The target was an exonuclease domain-containing protein from Agaricomycetes, and the sequence used may be one domain of it.

Target sequence: MEPRPLDWAAGPLVWVDCEMTGLDPRTDKILEIAVLITNGDLELVDGGISYIIRTDKEVLDKMGDWCQTTHGASGLTEACIESPYTKDFVQQQVLSYIKKWIPKERLGVLAGNSVHMDRMFLAQEMPDILEHLHYR

Starting minibinder, 92 residues: SPPKSDGEKLVERAFKELKKKLKEVKEAGELTPSDKAIMKIMLKMVKSNKDDVPDPEVRREAQEVFDKGMEYLRTKDPDLREEVALIVLALV

In silico complex, binder last:
Amino acid sequence: MEPRPLDWAAGPLVWVDCEMTGLDPRTDKILEIAVLITNGDLELVDGGISYIIRTDKEVLDKMGDWCQTTHGASGLTEACIESPYTKDFVQQQVLSYIKKWIPKERLGVLAGNSVHMDRMFLAQEMPDILEHLHYR
Amino acid sequence: SPPKSDGEKLVERAFKELKKKLKEVKEAGELTPSDKAIMKIMLKMVKSNKDDVPDPEVRREAQEVFDKGMEYLRTKDPDLREEVALIVLALV
């Protein structure tokens, strides 16, 4: 189906969820990012995208106990070691996906659970995504 | 009747998407990374917004959906998939 971009009247929302090595955006890294897009009526435009980001074992071994237990049990730790996708590649893919549905600069509004934390990690590690979005 | 809050709408939408995705995963016989990502966002929407739902039984069941849903995504246990599917079916 050919995508029809969302305009201002549609109220586009960009839903982001990240898994991280910890809670400090200055020193911790994004391990996985998922993105969904809705209009203002909360209707999804498609099935979204996600990527697991290649992360060196040394970085993963320095995670706190909760993260090592949780990401180890889920398989995320091993998937990060094996992922072929660099952070920069993932940023480009996510940005391209967002631009497909929301091509106008500063129109899409970042949304999500704990959105301020995700925004801080994006500002540090994937600033091109954040630059495309509305500042709120 | 009064209009639903944004939080209540988000929970309702999340339940509908979880129901659809759980059915698709069951029929496909696999949990893809994309399926996991979508379900994770929906489960977190439920948890973050369940307190906006006026019915306390629904709030309790929403917490159970989150707990069992996240465990399903971690373990891929098909019994957990079915348990979550049954709860969500009753909610929407």
């Amino acid at each position: 189906m050919e995508p029809r971009p969302l305009d201002w009247a549609a109220g586009p929302l960009v839903w982001v969820d990240c898994e991280m090595t910890g809670l400090d955006p200055r020193t911790d890294k994004i391990l996985e990012i998922a993105v969904l897009i809705t209009n203002g009526d909360l209707e999804l435009v498609d099935g979204g995208i996600s990527y697991i980001i290649r992360t060196d074992k040394e970085v993963l071994d320095k995670m706190g106990d909760w993260c090592q237990t949780t990401h180890g049990a889920s398989g995320l730790t091993e998937a990060c070691i094996e992922s072929p996708y660099t952070k920069d590649f993932v940023q480009q893919q996510v940005l391209s996906y967002i631009k497909k549905w929301i091509p106008k600069e500063r129109l899409g509004v970042l949304a999500g659970n704990s959105v301020h934390m995700d925004r801080m990690f994006l500002a540090q590690e994937m600033p091109d995504i954040l630059e495309h979005l509305h500042y709120r | 009747s009064p209009p639903k809050s944004d939080g209540e709408k988000l929970v309702e939408r999340a339940f509908k998407e979880l129901k659809k995705k759980l059915k698709e995963v069951k029929e496909a016989g696999e949990l893809t990374p994309s399926d996991k990502a979508i379900m994770k966002i929906m489960l977190k929407m439920v948890k973050s917004n369940k307190d906006d739902v006026p019915d306390p039984e629904v709030r309790r069941e929403a917490q159970e959906v989150f707990d069992k849903g996240m465990e399903y995504l971690r373990t891929k246990d098909p019994d957990l998939r079915e348990e979550v599917a049954l709860i969500v079916l009753a909610l929407v």

The site lay mostly on strands and their neighbouring loops. It combined an acidic cluster (target D17, E19 and E32), a hydrophobic surface (W15, A34, L36, L42 and L44) and a stretch running from loop into strand at G47 to S50.

In the starting binder, helix 2 set K40 and K44 against the acids and I38, I41 and M45 against the hydrophobic surface. Helix 1 added L10 and R13 near target L42, and R74 on helix 3 reached target A73 and S74. All structures and outcomes were computed, not measured, with each effect drawn from a comparison of predicted interfaces. Each variant was built on and compared with the baseline, the best design up to that point.

## Variant 1: I38→T + M45→R

The prediction flagged I38→T + M45→R as a possible affinity loss. On helix 2, I38 had rested on target L36 and G47, and M45 on target W15. The variant could not be placed reliably. Making both hydrophobic contacts polar was a plausible cause, though neither change could be blamed alone.

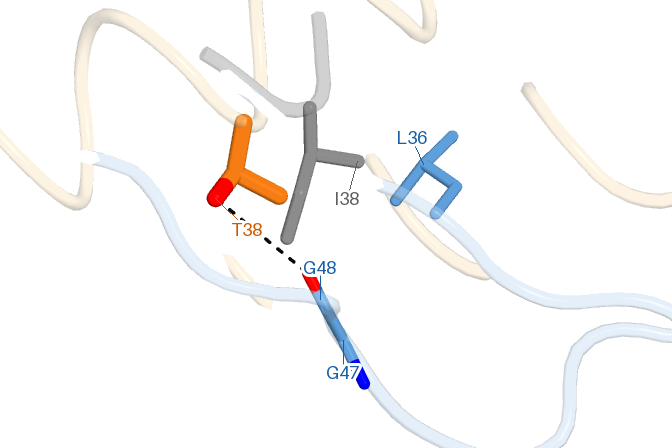
Binder I38→T, with the old side chain in gray, the new one in orange and target L36, G47 and G48 in blue. Dashes in these pictures mark polar contacts in a single prediction; the description keeps to bonds found in a majority of the models.

## Variant 2: I38→W

The binder bearing I38→W was predicted to engage the target less tightly than the baseline. No dependable pose emerged. Tryptophan is still hydrophobic, so its bulk may have been too much for the space beside target L36 and G47.

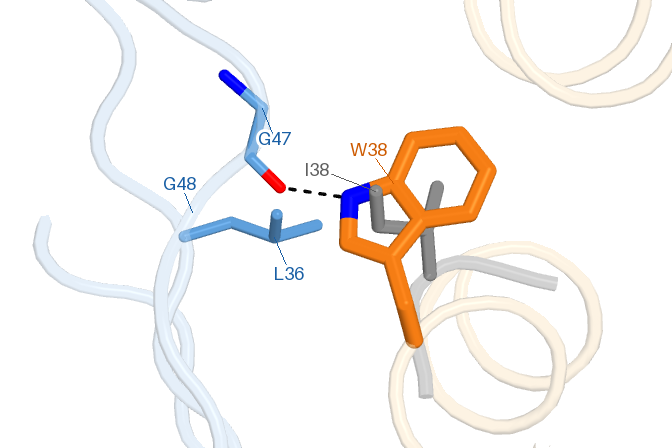
Binder I38→W beside target L36, G47 and G48.

## Variant 3: E17→M + K40→R

Incorporating E17→M + K40→R left predicted affinity about the same, and neither change was kept. On helix 1, methionine settled against target L44, which the glutamate had only grazed. R40 preserved the salt bridges to target E19 and E32 and added D17, suggesting that either basic side chain suited the cluster.

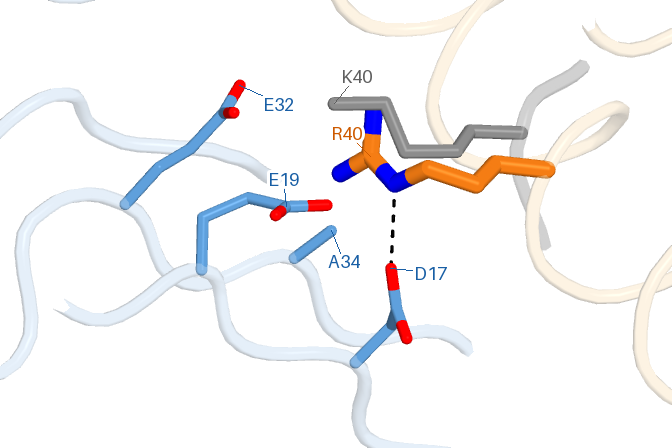
Binder K40→R with target D17, E19, E32 and A34.

## Variant 4: R13→A + A37→Y

Against the target, the R13→A + A37→Y variant performed worse than the baseline in the prediction. Alanine removed the helix 1 side chain that had leaned on target L42, while tyrosine added bulk to helix 2 close to target A34 and S50. Either could have hurt, and the pose was too uncertain to tell.

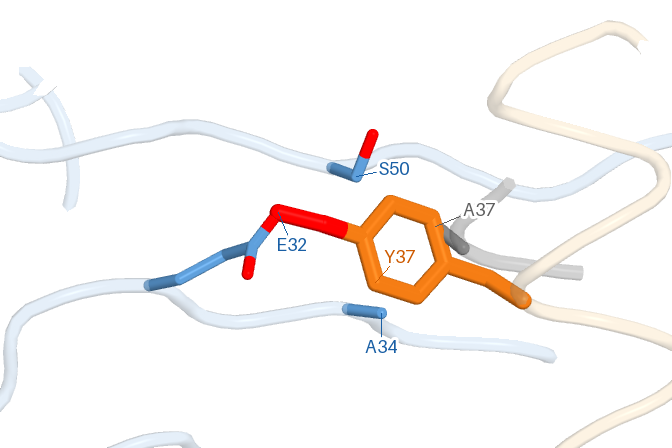
Binder A37→Y near target E32, A34 and S50.

## Variant 5: K9→Y

When K9→Y was introduced, modelled binding held steady. The helix 1 lysine had made no lasting contact, whereas tyrosine reached target L42. The extra packing brought no evident benefit, and the starting design remained the baseline.

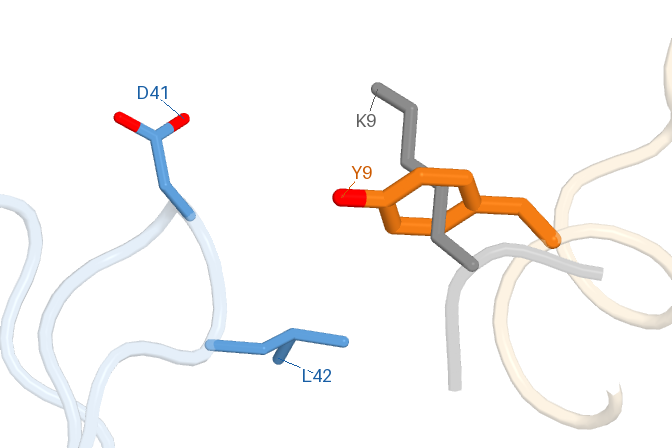
Binder K9→Y near target D41 and L42.

## Variant 6: S34→H

S34→H was flagged as a predicted affinity gain and entered the baseline. The helix 2 serine had only brushed target G47. Histidine hydrogen-bonded to the G47 backbone and to target S50 while lying against I49, so a ring offering both polar atoms and a packing face probably suited this stretch. The pose also shifted: binder L10 met target D41, I41 met target V35, and K44 bonded to the target V16 backbone, while I38 left G47.

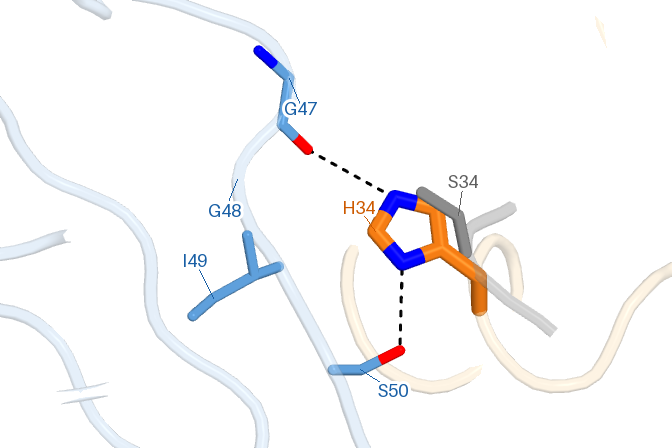
Binder S34→H along target G47, G48, I49 and S50.

## Variant 7: H34→Q + S48→N

With H34→Q + S48→N, the binder was expected to hold the target less tightly than the baseline. Glutamine lost the histidine's hydrogen bonds and merely skimmed target G47 and S50. Further along helix 2, N48 kept the serine's bond to the target N113 backbone but not its contact with W15. The binder shifted and shed packing elsewhere. Losing H34 seemed the likelier cause, although the two changes were not separated.

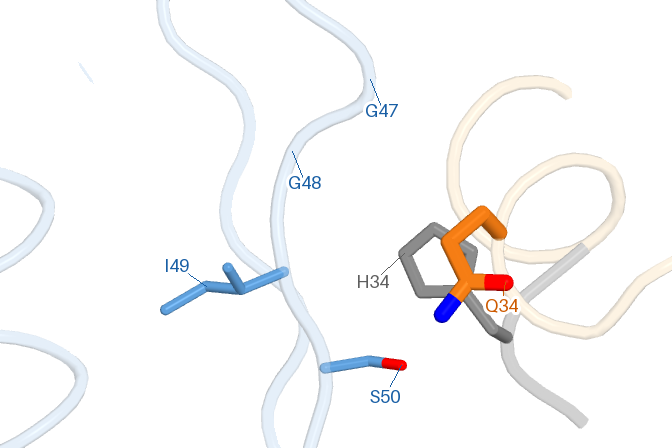
Binder H34→Q beside target G47 to S50.

## Variant 8: R13→F + E17→P

Incorporating R13→F + E17→P raised predicted affinity, and both were carried forward. R13 had lain along target D41, L42 and E43, bonding to the D41 backbone. F13 instead met target W15, T38 and L42, a plausible setting for an aromatic ring. Proline kept the contact with target L44 but may have altered helix 1. The pose moved, taking binder L10 off target D41 and L42, and I41 off W15. Neither change could be credited alone.

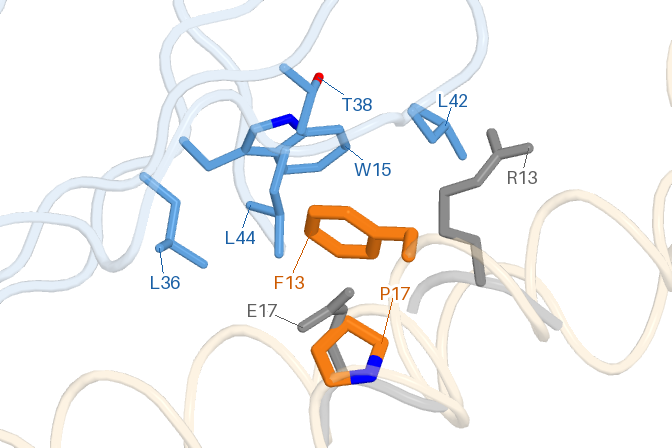
Binder R13→F + E17→P, with the old binder laid onto the new pose, near target W15, T38, L42 and L44.

## Variant 9: K4→R + A37→R

The K4→R + A37→R variant fared far worse than the baseline in the prediction. Loop position 4 had no stable target contact with either side chain. R37 formed salt bridges with target D17, E19 and E32, but F13 left target W15 and T38, and H34 lost its bond to target G47. Fitting another long cation beside K40 and K44 may have disturbed the rest of the interface.

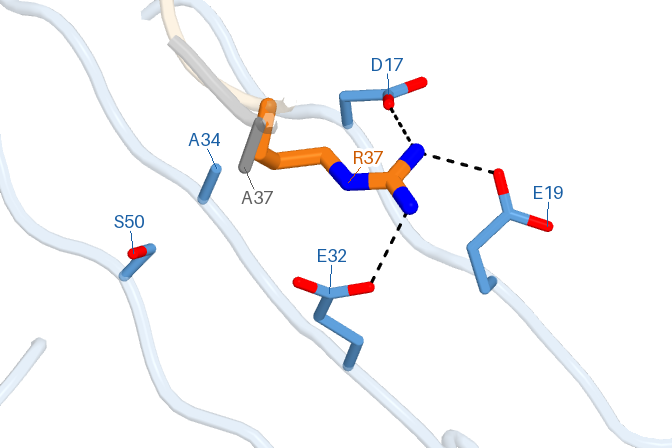
Binder A37→R with target D17, E19, E32, A34 and S50.

## Variant 10: P33→D + H34→R

Introducing P33→D + H34→R gave far looser predicted binding. With no trustworthy pose, the reasons remained tentative. Arginine replaced the ring that had fitted target G47 to S50, and aspartate put a negative charge where proline had sat close to target E32.

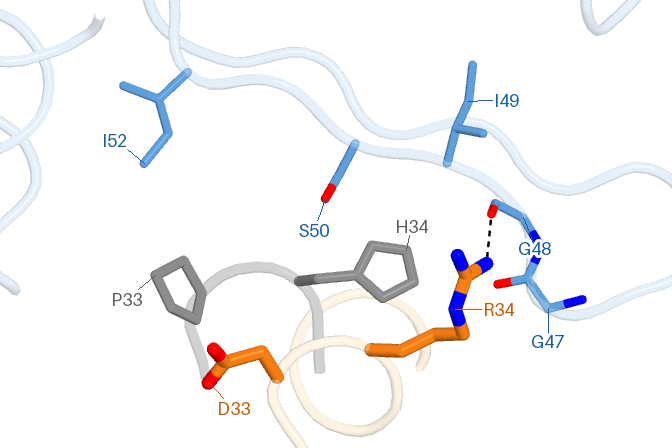
Binder P33→D + H34→R near target G47 to S50 and I52.

## Variant 11: I38→M + K40→E

I38→M + K40→E drew a flag for a large predicted affinity loss. M38 still touched target L36 and also reached A34 and G48. E40, however, exchanged a salt bridge with target E19 for a like charge beside D17 and E19, and F13 lost target W15 and T38. Repulsion was the likeliest explanation, though a cost from methionine could not be excluded.

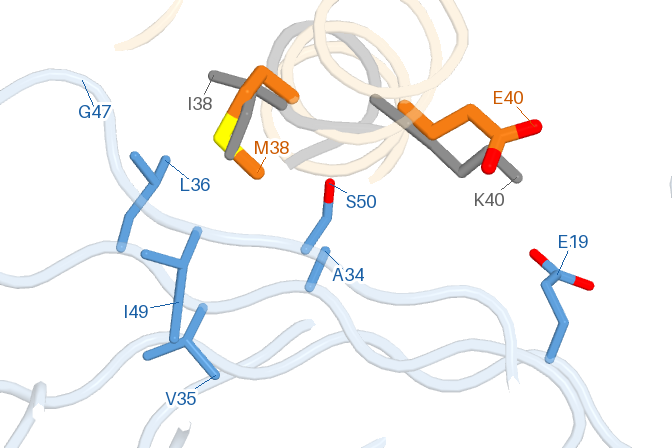
Binder I38→M + K40→E with target E19, A34, L36 and nearby residues.

## Variant 12: M42→F

The binder carrying M42→F was modelled as engaging more tightly and became the baseline. The helix 2 methionine had scarcely reached target L36 and L44, while phenylalanine pressed against both, probably filling that hydrophobic space better. Binder L10 regained target L42, and the I41 backbone bonded to target N113, although F13 gave up W15 and T38.

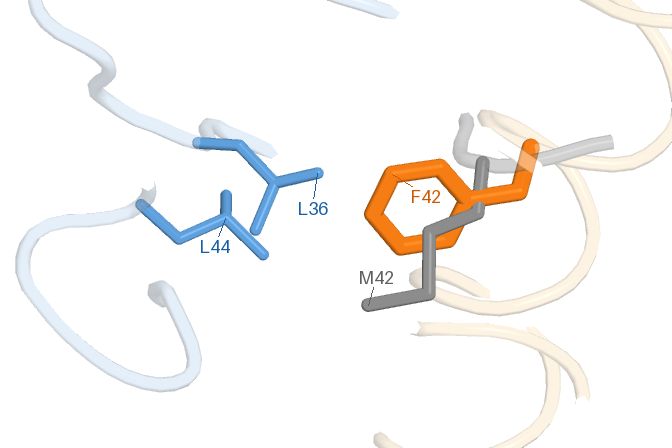
Binder M42→F against target L36 and L44.

## Variant 13: D6→Y + P17→E

Adding D6→Y + P17→E boosted computed affinity, and both helix 1 changes were kept. Y6 lightly touched target L13, W15 and L42, where aspartate had made no consistent contact. The restored E17 lay against target L44 as proline had, and F42 lost its own contact there. These contacts did not explain the gain, although removing a proline may have steadied the helix.

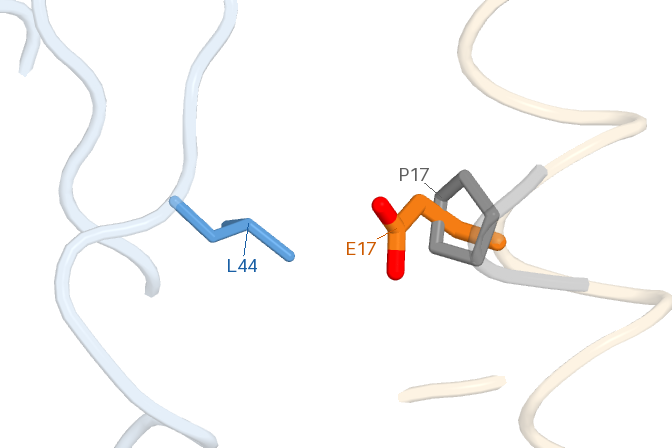
Binder P17→E beside target L44.

## Variant 14: Y6→D + M45→R

Against the target, Y6→D + M45→R was predicted to do worse than the baseline. Position 6 lost its light contacts. R45 stayed on target W15 and bonded to the backbones of V16 and A111, but binder I41 and K44 lost contacts with target N113, and R74 left A73. Placing a charge beside W15 may have been costly, as may the loss of tyrosine.

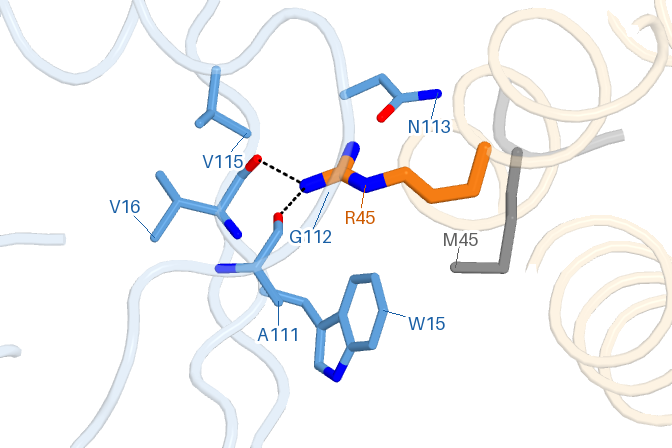
Binder M45→R with target W15, V16, A111 and N113.

## Variant 15: S48→H

With S48→H introduced, predicted binding stayed level, and the baseline kept its serine. Histidine made fuller contact with target N113 than serine had, which suggested that added packing there mattered little.

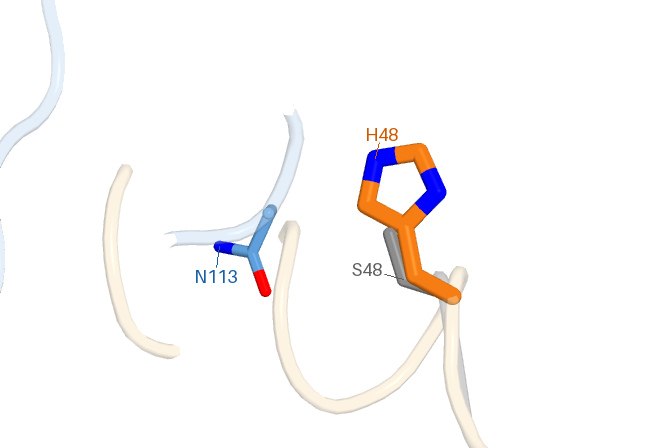
Binder S48→H beside target N113.

## Variant 16: M45→H

The prediction flagged M45→H as a possible affinity loss. Histidine still lay against target W15, but the bond from the binder's I41 backbone to target N113 disappeared. Flexible, nonpolar methionine probably fitted here better than a polar ring.

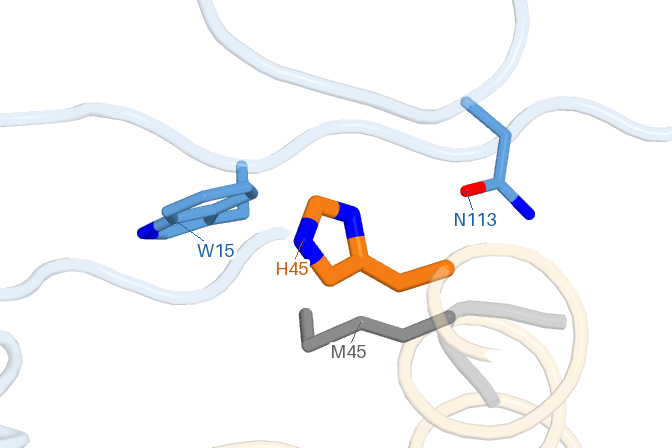
Binder M45→H with target W15 and N113.

## The best design and what the target favors

Variant 13 was the best design, ranking far above the start with a confidently predicted interface. It carried D6→Y + R13→F + S34→H + M42→F, with position 17 back at glutamate.

Final sequence: SPPKSYGEKLVEFAFKELKKKLKEVKEAGELTPHDKAIMKIFLKMVKSNKDDVPDPEVRREAQEVFDKGMEYLRTKDPDLREEVALIVLALV

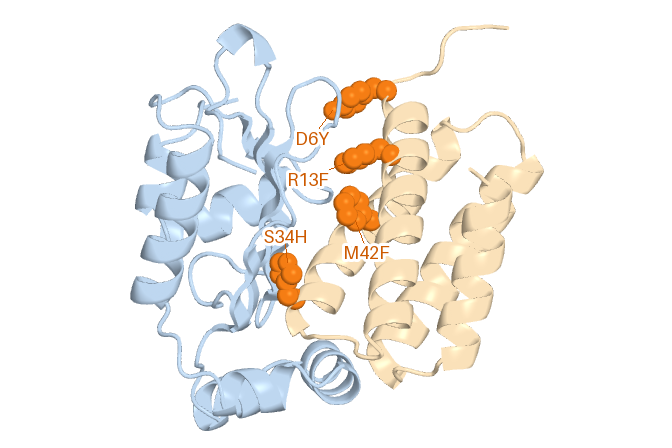
The final complex, with the target in pale blue, the binder in pale orange and side chains that differ from the start as orange spheres.

The predictions favored an interface carried by binder helix 2. That meant histidine at 34 to hydrogen-bond with target G47 and S50, and positive charges at 40 and 44 facing the acidic cluster. It also meant nonpolar packing, with I38, I41 and F42 on target L36 and M45 on target W15. On helix 1, hydrophobic L10 and F13 covered target W15, L42 and L44. Of the retained changes, only H34 and F42 were tested singly, and the roles of L10, I41 and K44 rested on contacts alone.

The predictions disfavored tryptophan at 38 and histidine at 45. Paired changes also argued, less directly, against an acid at 40, bulk at 37, threonine at 38, arginine at 45 and replacing H34. Extra contacts at 9 and 48 brought no predicted gain, and new salt bridges or hydrogen bonds were no guarantee of a better design.